Side-chain changes in a minibinder against a hemerythrin-like protein

The site poses a mixed chemical problem. Its helices present small alanines and a glycine beside flexible methionines and leucines, bordered by acidic residues and an arginine. A binder has to cover this uneven nonpolar surface while accommodating the charges around it. The target is a hemerythrin-like domain-containing protein from Magnetospirillum sp. UT-4, and the binder has 94 residues. Every structure and effect reported here is computed, not measured.

Target sequence: MHSWMAGGHMVSGDLRVHWKDSFAVGDPTIDAQHKAFFEDINRLAEALDGDAPHQAAITFYRAFRRDLARHFREEEEILQATGFPDLSAHGAEHEALLASVQGMEEMLRDYPDTADLRLMLRRLFQALIEHVIGEDMRYRPYLRQGSAP

Starting binder: MEEEKEKIIKELKELLKELEEVEKESKGSSDILMGVLYFEIGFLLFKLGGISLEEFNKIFKKAIKIKETENPEIYEKLIKIEEKLDKLRERIRR

Backbone model:
Amino acid sequence: MHSWMAGGHMVSGDLRVHWKDSFAVGDPTIDAQHKAFFEDINRLAEALDGDAPHQAAITFYRAFRRDLARHFREEEEILQATGFPDLSAHGAEHEALLASVQGMEEMLRDYPDTADLRLMLRRLFQALIEHVIGEDMRYRPYLRQGSAP
Amino acid sequence: MEEEKEKIIKELKELLKELEEVEKESKGSSDILMGVLYFEIGFLLFKLGGISLEEFNKIFKKAIKIKETENPEIYEKLIKIEEKLDKLRERIRR
């Protein structure tokens, strides 16, 4: 409803994304992790607009980073077993996203007023969401052939 | 398709150079929008194959060295860069 874009430029109004069953890739582990990340991103977006204590935000962000790294590793292991042909390029995007998430953690520690970092965090989270909705869908057909329990 | 992709990569590299010039004019001051533009241009170049992962990481290090600026002229230049980037994003979707 309201945009709080300054200067008439939309940098992304609401970061919140609605999980849809159509986003599922068909592996119960990956799908559960993707759902959890959507929820975490929405909570982080709310915290960016709120008055969360700085130390609590850093602690939460650090846990998010560790969970994301674990998710990417486990996803790649599953995809390796499927024969997904673009796994190398997919993993390279994971590395770029993880490096960006780690760099943002360093900014949060070194820059105590997180309000100024809000725009960057929103754009990073947008990139993570677009990875799940777009790039991860490319491997969906390969999971149906050898889905793990 | 490949010619259009290479043309877009070249235009993104020109836009990155334009952003670097705006950074120099700021004399070490920068706006959060400058950092966002470094990230967005760099990540898009990486996804298109225009730069390596190592090159993207160097660009992102610039993006996270943010200091506030009070120069409206710098901000206006950043907005124009953002407008050019938005047009390139639309061409990529086609």

The starting design meets the target mainly through its second and third helices. Each mutant is made from the current lead and compared with it. All changes are in the binder, and target residues are labelled as such.

1. V36W/F46W/F60N/E83L ranks far lower than the starting design. No reliable complex is predicted, so its contacts are unknown. Originally, V36 meets target L119 and M120, F46 covers target A92, E93 and A96, and F60 lies over target S100 and G103, while E83 has no stable partner. Crowding by the tryptophans or lost nonpolar cover at position 60 could each be responsible.

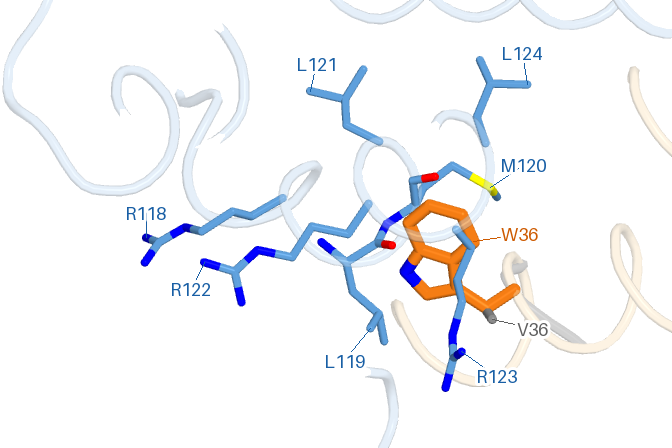
V36W, laid onto the earlier design's pose near target L119, M120 and R123, with the old side chain gray, the new one orange and target residues blue. In every panel, a dashed line is a polar contact in that particular model; the discussion ignores those that don't recur across predictions.

2. I32W/V36H/F39L is computed to be highly unfavorable, again without a dependable binding geometry. In the current lead, these helix 2 residues form a strip running from target D116 past L119 and M120 to R123, L124 and A127. Adding bulk at one end, polarity in the middle and a smaller side chain at the other end may spoil its fit.

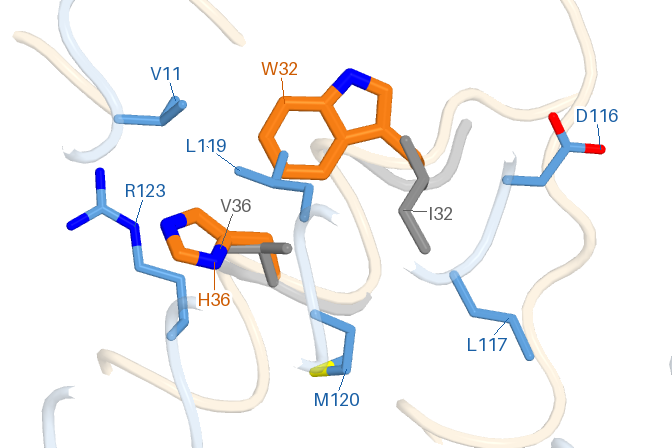
I32W and V36H, laid onto the earlier design's pose near target D116, L119 and M120.

3. F39W ranks far higher and becomes the current lead. The helix 2 phenylalanine contacts target M120, R123, L124 and A127. Tryptophan keeps all but A127 and reaches target S100, forming a hydrogen bond. The indole probably suits this spot because it combines a broad nonpolar face with an NH donor. The binder also shifts, bringing I32 against target Y111 and D86 into a salt bridge with target R123.

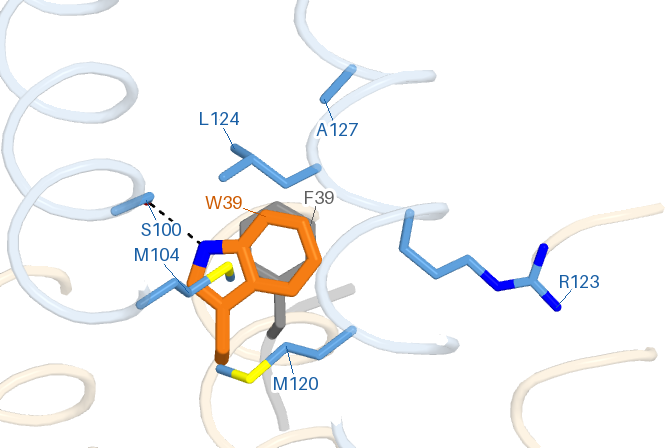
F39W with target S100, M104, M120, R123, L124 and A127.

4. L33N/F46K/Y75E/R89T is expected to hurt considerably. In a shifted complex, N33 hydrogen-bonds to target H9, and K46 pairs with target E95 but gives up the phenylalanine's contacts with target A92 and E93. E75 loses a marginal contact with target D116, and T89 leaves target R123. The new polar bonds may be poor compensation for the lost aromatic cover.

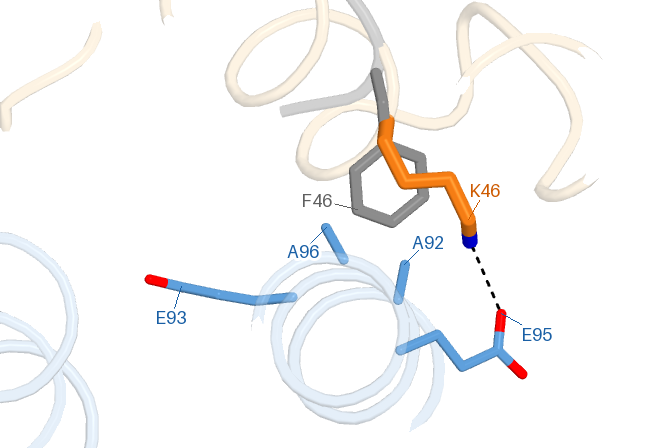
F46K with target A92, E93, E95 and A96.

5. The single change K67V ranks lower. The loop lysine only grazes target Y111, and valine has no consistent partner. The binder moves, separating W39 from target M120, E40 from its packing against target R123, and F43 from target A127. The local contacts do not explain this movement.

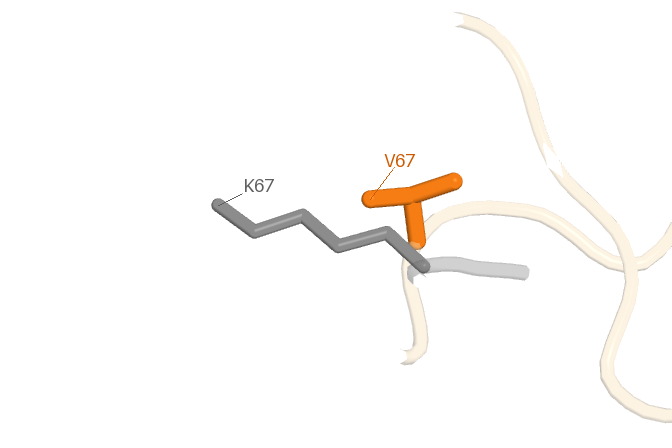
K67V, with the old binder laid onto the new pose and no target residue close enough to be drawn.

6. N57L/F60L/E68P/Y75D ranks better, and all four changes are carried forward. On helix 3, L57 remains at the edge of target A99, while L60 keeps target A99 and S100 but releases G103. Loop residue P68 rests against target Y111, which the glutamate only brushed, and D75 has no regular contact. The binder repositions, with L33 reaching target L119. Proline may steady the loop beside the tyrosine ring, although no change is tested alone.

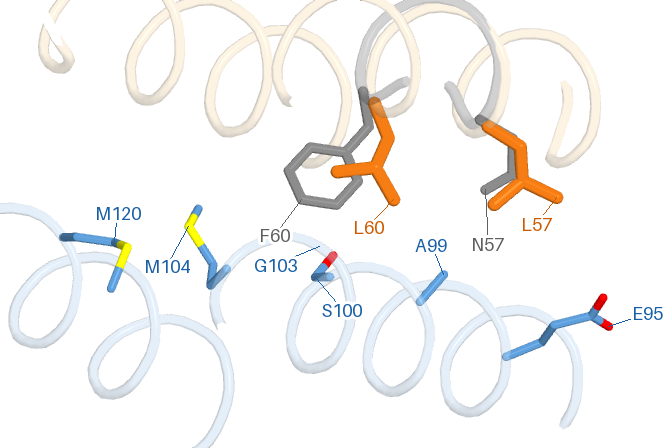
F60L and N57L with target E95, A99, S100 and G103.

7. W39F/F43Y/L60R/I66L ranks much worse, and no trustworthy complex emerges. Reverting W39 removes the donor to target S100, a likely cost given mutant 3. Y43 adds a hydroxyl where F43 meets target A96, L97 and A127, and R60 puts a charge where leucine covers target A99 and S100. The replaced I66 bonds to target Y111 through its backbone.

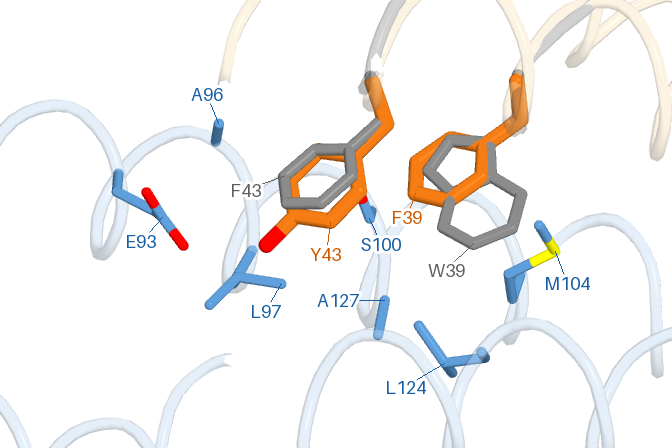
W39F and F43Y, laid onto the earlier design's pose near target A96, L97, S100, L124 and A127.

8. For S30K/E40F/A63K/E82R, the computed effect is strongly unfavorable, and the binder's placement is uncertain. In the current lead, E40 on helix 2 and E82 on helix 4 both form salt bridges with target R123, whereas S30 and A63 make little or no contact. Removing one acid and reversing the charge of the other plausibly turns attraction to this arginine into repulsion.

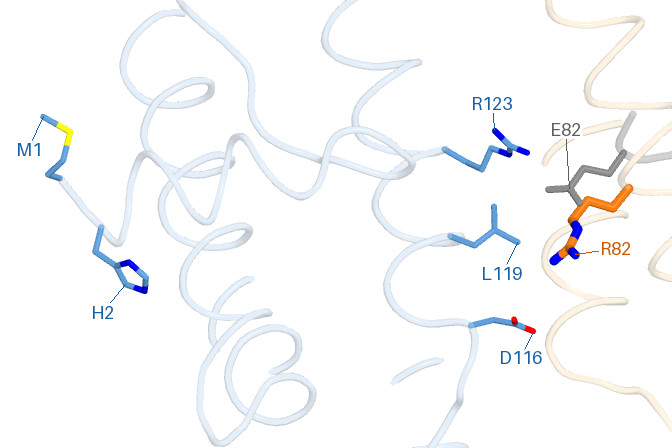
E82R with target D116, L119 and R123.

9. F43I/L53T/L60N/I64W ranks below the current lead. I43 retains little of the ring's contact with target E93, A96, L97 and A127, and T53 loosens the leucine's hold on target E95 and A96. N60 hydrogen-bonds to the backbone of target A99, while W64 keeps target G103 and exchanges E106 for M104 and M120. These gains, in a shifted complex, apparently fail to offset the thinner packing around target A96.

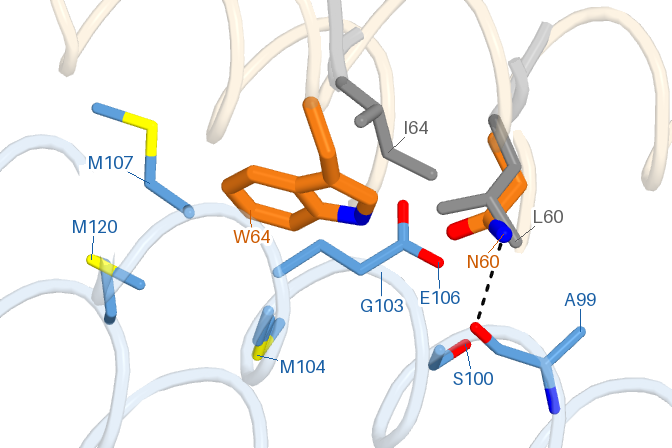
I64W and L60N with target A99, S100, G103, M104, E106 and M120.

10. K47R/A63F/K67A is expected to hurt. R47, on helix 2, forms a salt bridge with target E93 where lysine lay against target E93 and E135. F63 extends a faint contact with target M107 into packing across M104, M107 and M120. A67, however, loses the salt bridge to target D110 that K67 makes in the current lead. That loss is a possible cause, consistent with mutant 5 in favoring lysine here.

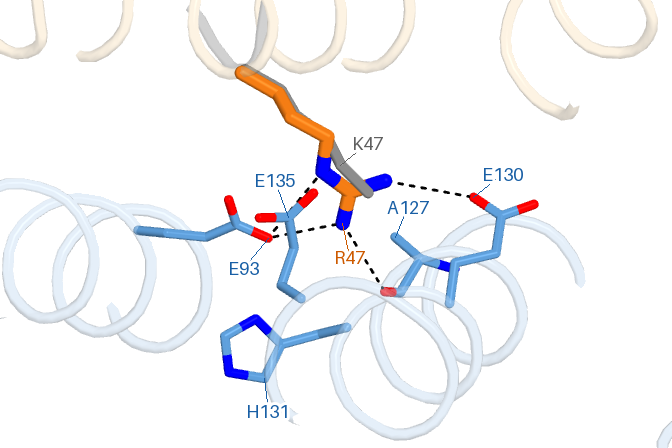
K47R with target E93, E130 and E135.

11. F43Y/F46W/P68I/E82Q ranks worse. Y43 gains a hydrogen bond to target E93 but leaves A127, and W46 reaches no target residue beyond those the phenylalanine covered. I68 moves from target Y111 to P112, and neutral Q82 forfeits the salt bridge with target R123. The extra aromatic bulk seems not to repay these losses.

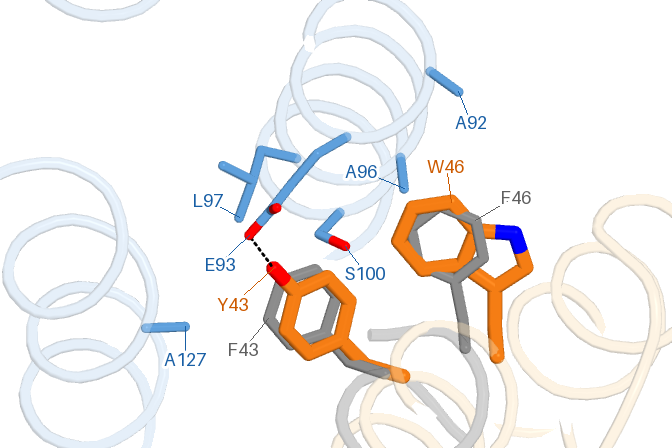
F43Y and F46W with target A92, E93, A96, L97 and A127.

12. I66V leaves the ranking essentially unchanged and is not retained. Both loop residues hydrogen-bond to target Y111 through the backbone, which probably explains why shortening the side chain matters so little.

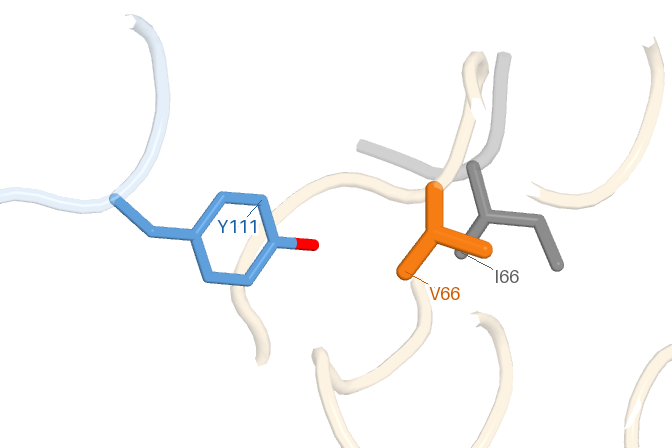
I66V with target Y111.

13. K47R/L57R/R89K ranks about level with the current lead, which stays in place. R47 bridges target E93 and E130, and R57 trades a slight contact with target A99 for a salt bridge to E95. On helix 4, K89 loses the arginine's contacts with target Q126 and E130 while remaining near the like charge of R123. Gains and losses may cancel, or these peripheral ion pairs may be worth little in water.

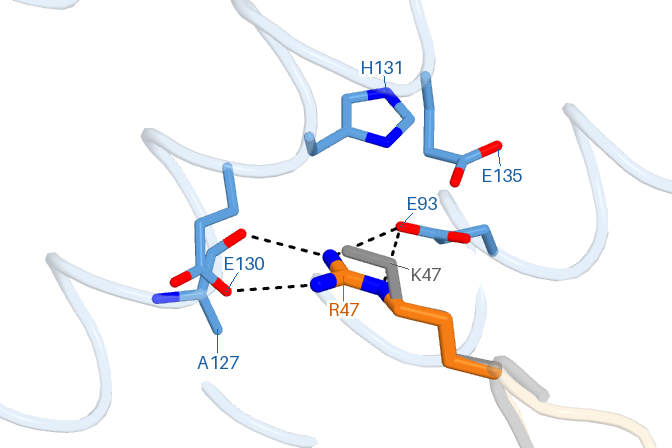
K47R with target E93, E130 and E135.

14. L33Y/I79E/R93Y is computed to be favorable and becomes the current lead. On helix 2, Y33 keeps the leucine's contact with target L119 and extends to W4 and M5 in the target's N-terminal loop. Y93, at the binder's C-terminal end, lies against target Q126 and E130, where arginine only skimmed E130. E79 gains a light contact with target S3. The rings probably help by widening the covered surface, though their contributions are not separated.

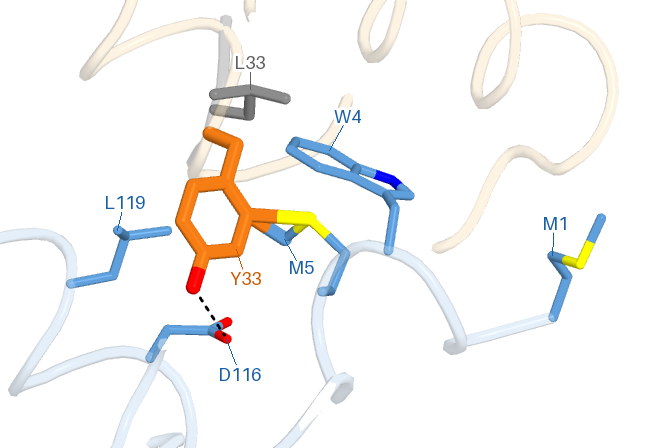
L33Y with target W4, M5 and L119.

15. L60M/K67F/D75I/R89H ranks far lower. M60 keeps target S100 but moves from A99 to G103, and F67 gives up the salt bridge to target D110 without finding another partner. Position 75 stays out of contact, while H89 hydrogen-bonds to target E130 in place of Q126. The binder shifts and Y93 loses target Q126. Losing K67 may again contribute, but the contacts do not clearly account for so large a drop.

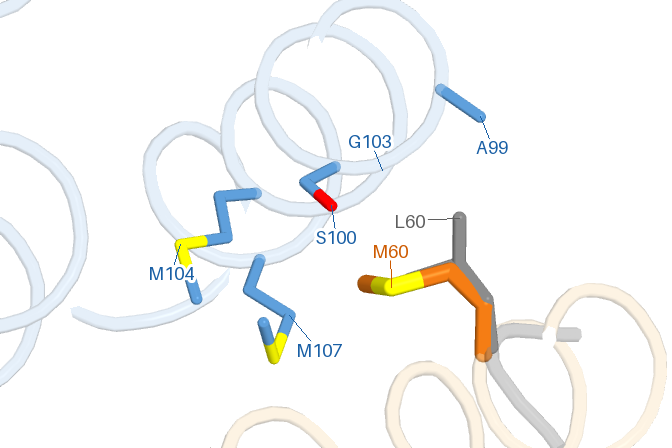
L60M with target A99, S100 and G103.

16. G35A/F46L/E79Q/Y93H is computed to be unfavorable. A35 stays marginal to target M107, and Q79 drops the faint contact with target S3. L46 only skims the patch of target A92, E93 and A96 that phenylalanine covers. H93 hydrogen-bonds to target E130 but loses Q126, and the K67 salt bridge also disappears. Smaller side chains at positions 46 and 93 probably leave too much surface uncovered.

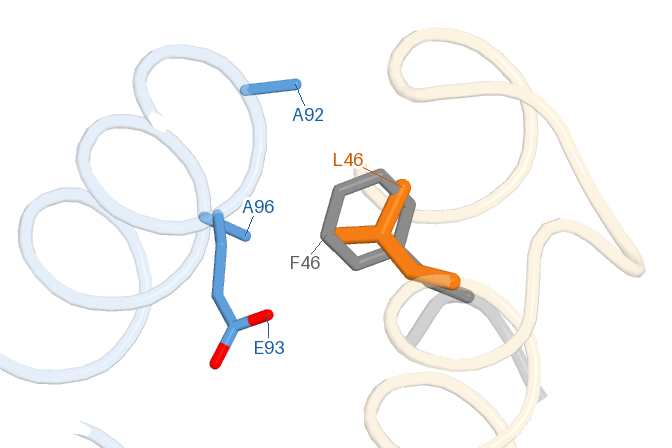
F46L with target A92, E93 and A96.

The best design overall is mutant 14, which carries L33Y/F39W/N57L/F60L/E68P/Y75D/I79E/R93Y. It ranks far higher than the starting design, and its interface is predicted with confidence.

Final binder: MEEEKEKIIKELKELLKELEEVEKESKGSSDIYMGVLYWEIGFLLFKLGGISLEEFLKILKKAIKIKPTENPEIDEKLEKIEEKLDKLRERIYR

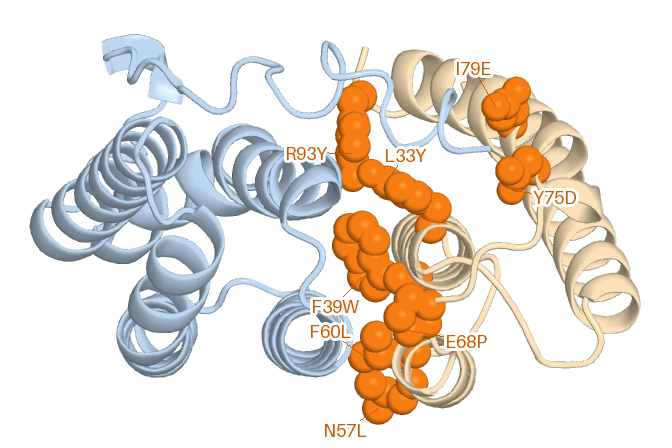
The whole final complex, with the target pale blue, the binder pale orange and side chains that differ from the start as orange spheres.

The predictions favor a nonpolar, largely aromatic center on binder helix 2. Tryptophan at position 39 has the clearest support, bonding to target S100 while contacting M104, R123, L124 and A127. F43 and F46 cover the surface around target A96, assisted by L53 and F56. V36 meets target M120, and L60 and I64 follow the target helix from A99 to M107. At the margins, the favored design uses tyrosines at 33 and 93 and proline at 68, although each arrives with other changes.

The preferred charges complement the target: acids at binder positions 40, 82 and 86 surround target R123, a base at 47 faces target E93, and lysine at 67 lies near target D110. The predictions argue against replacing K67 and, from combined changes only, against shrinking or enlarging F43 and F46, putting bulky rings at 36, making position 60 polar, or removing the acids beside target R123. New polar bonds are not expected to help when they come at the cost of central packing.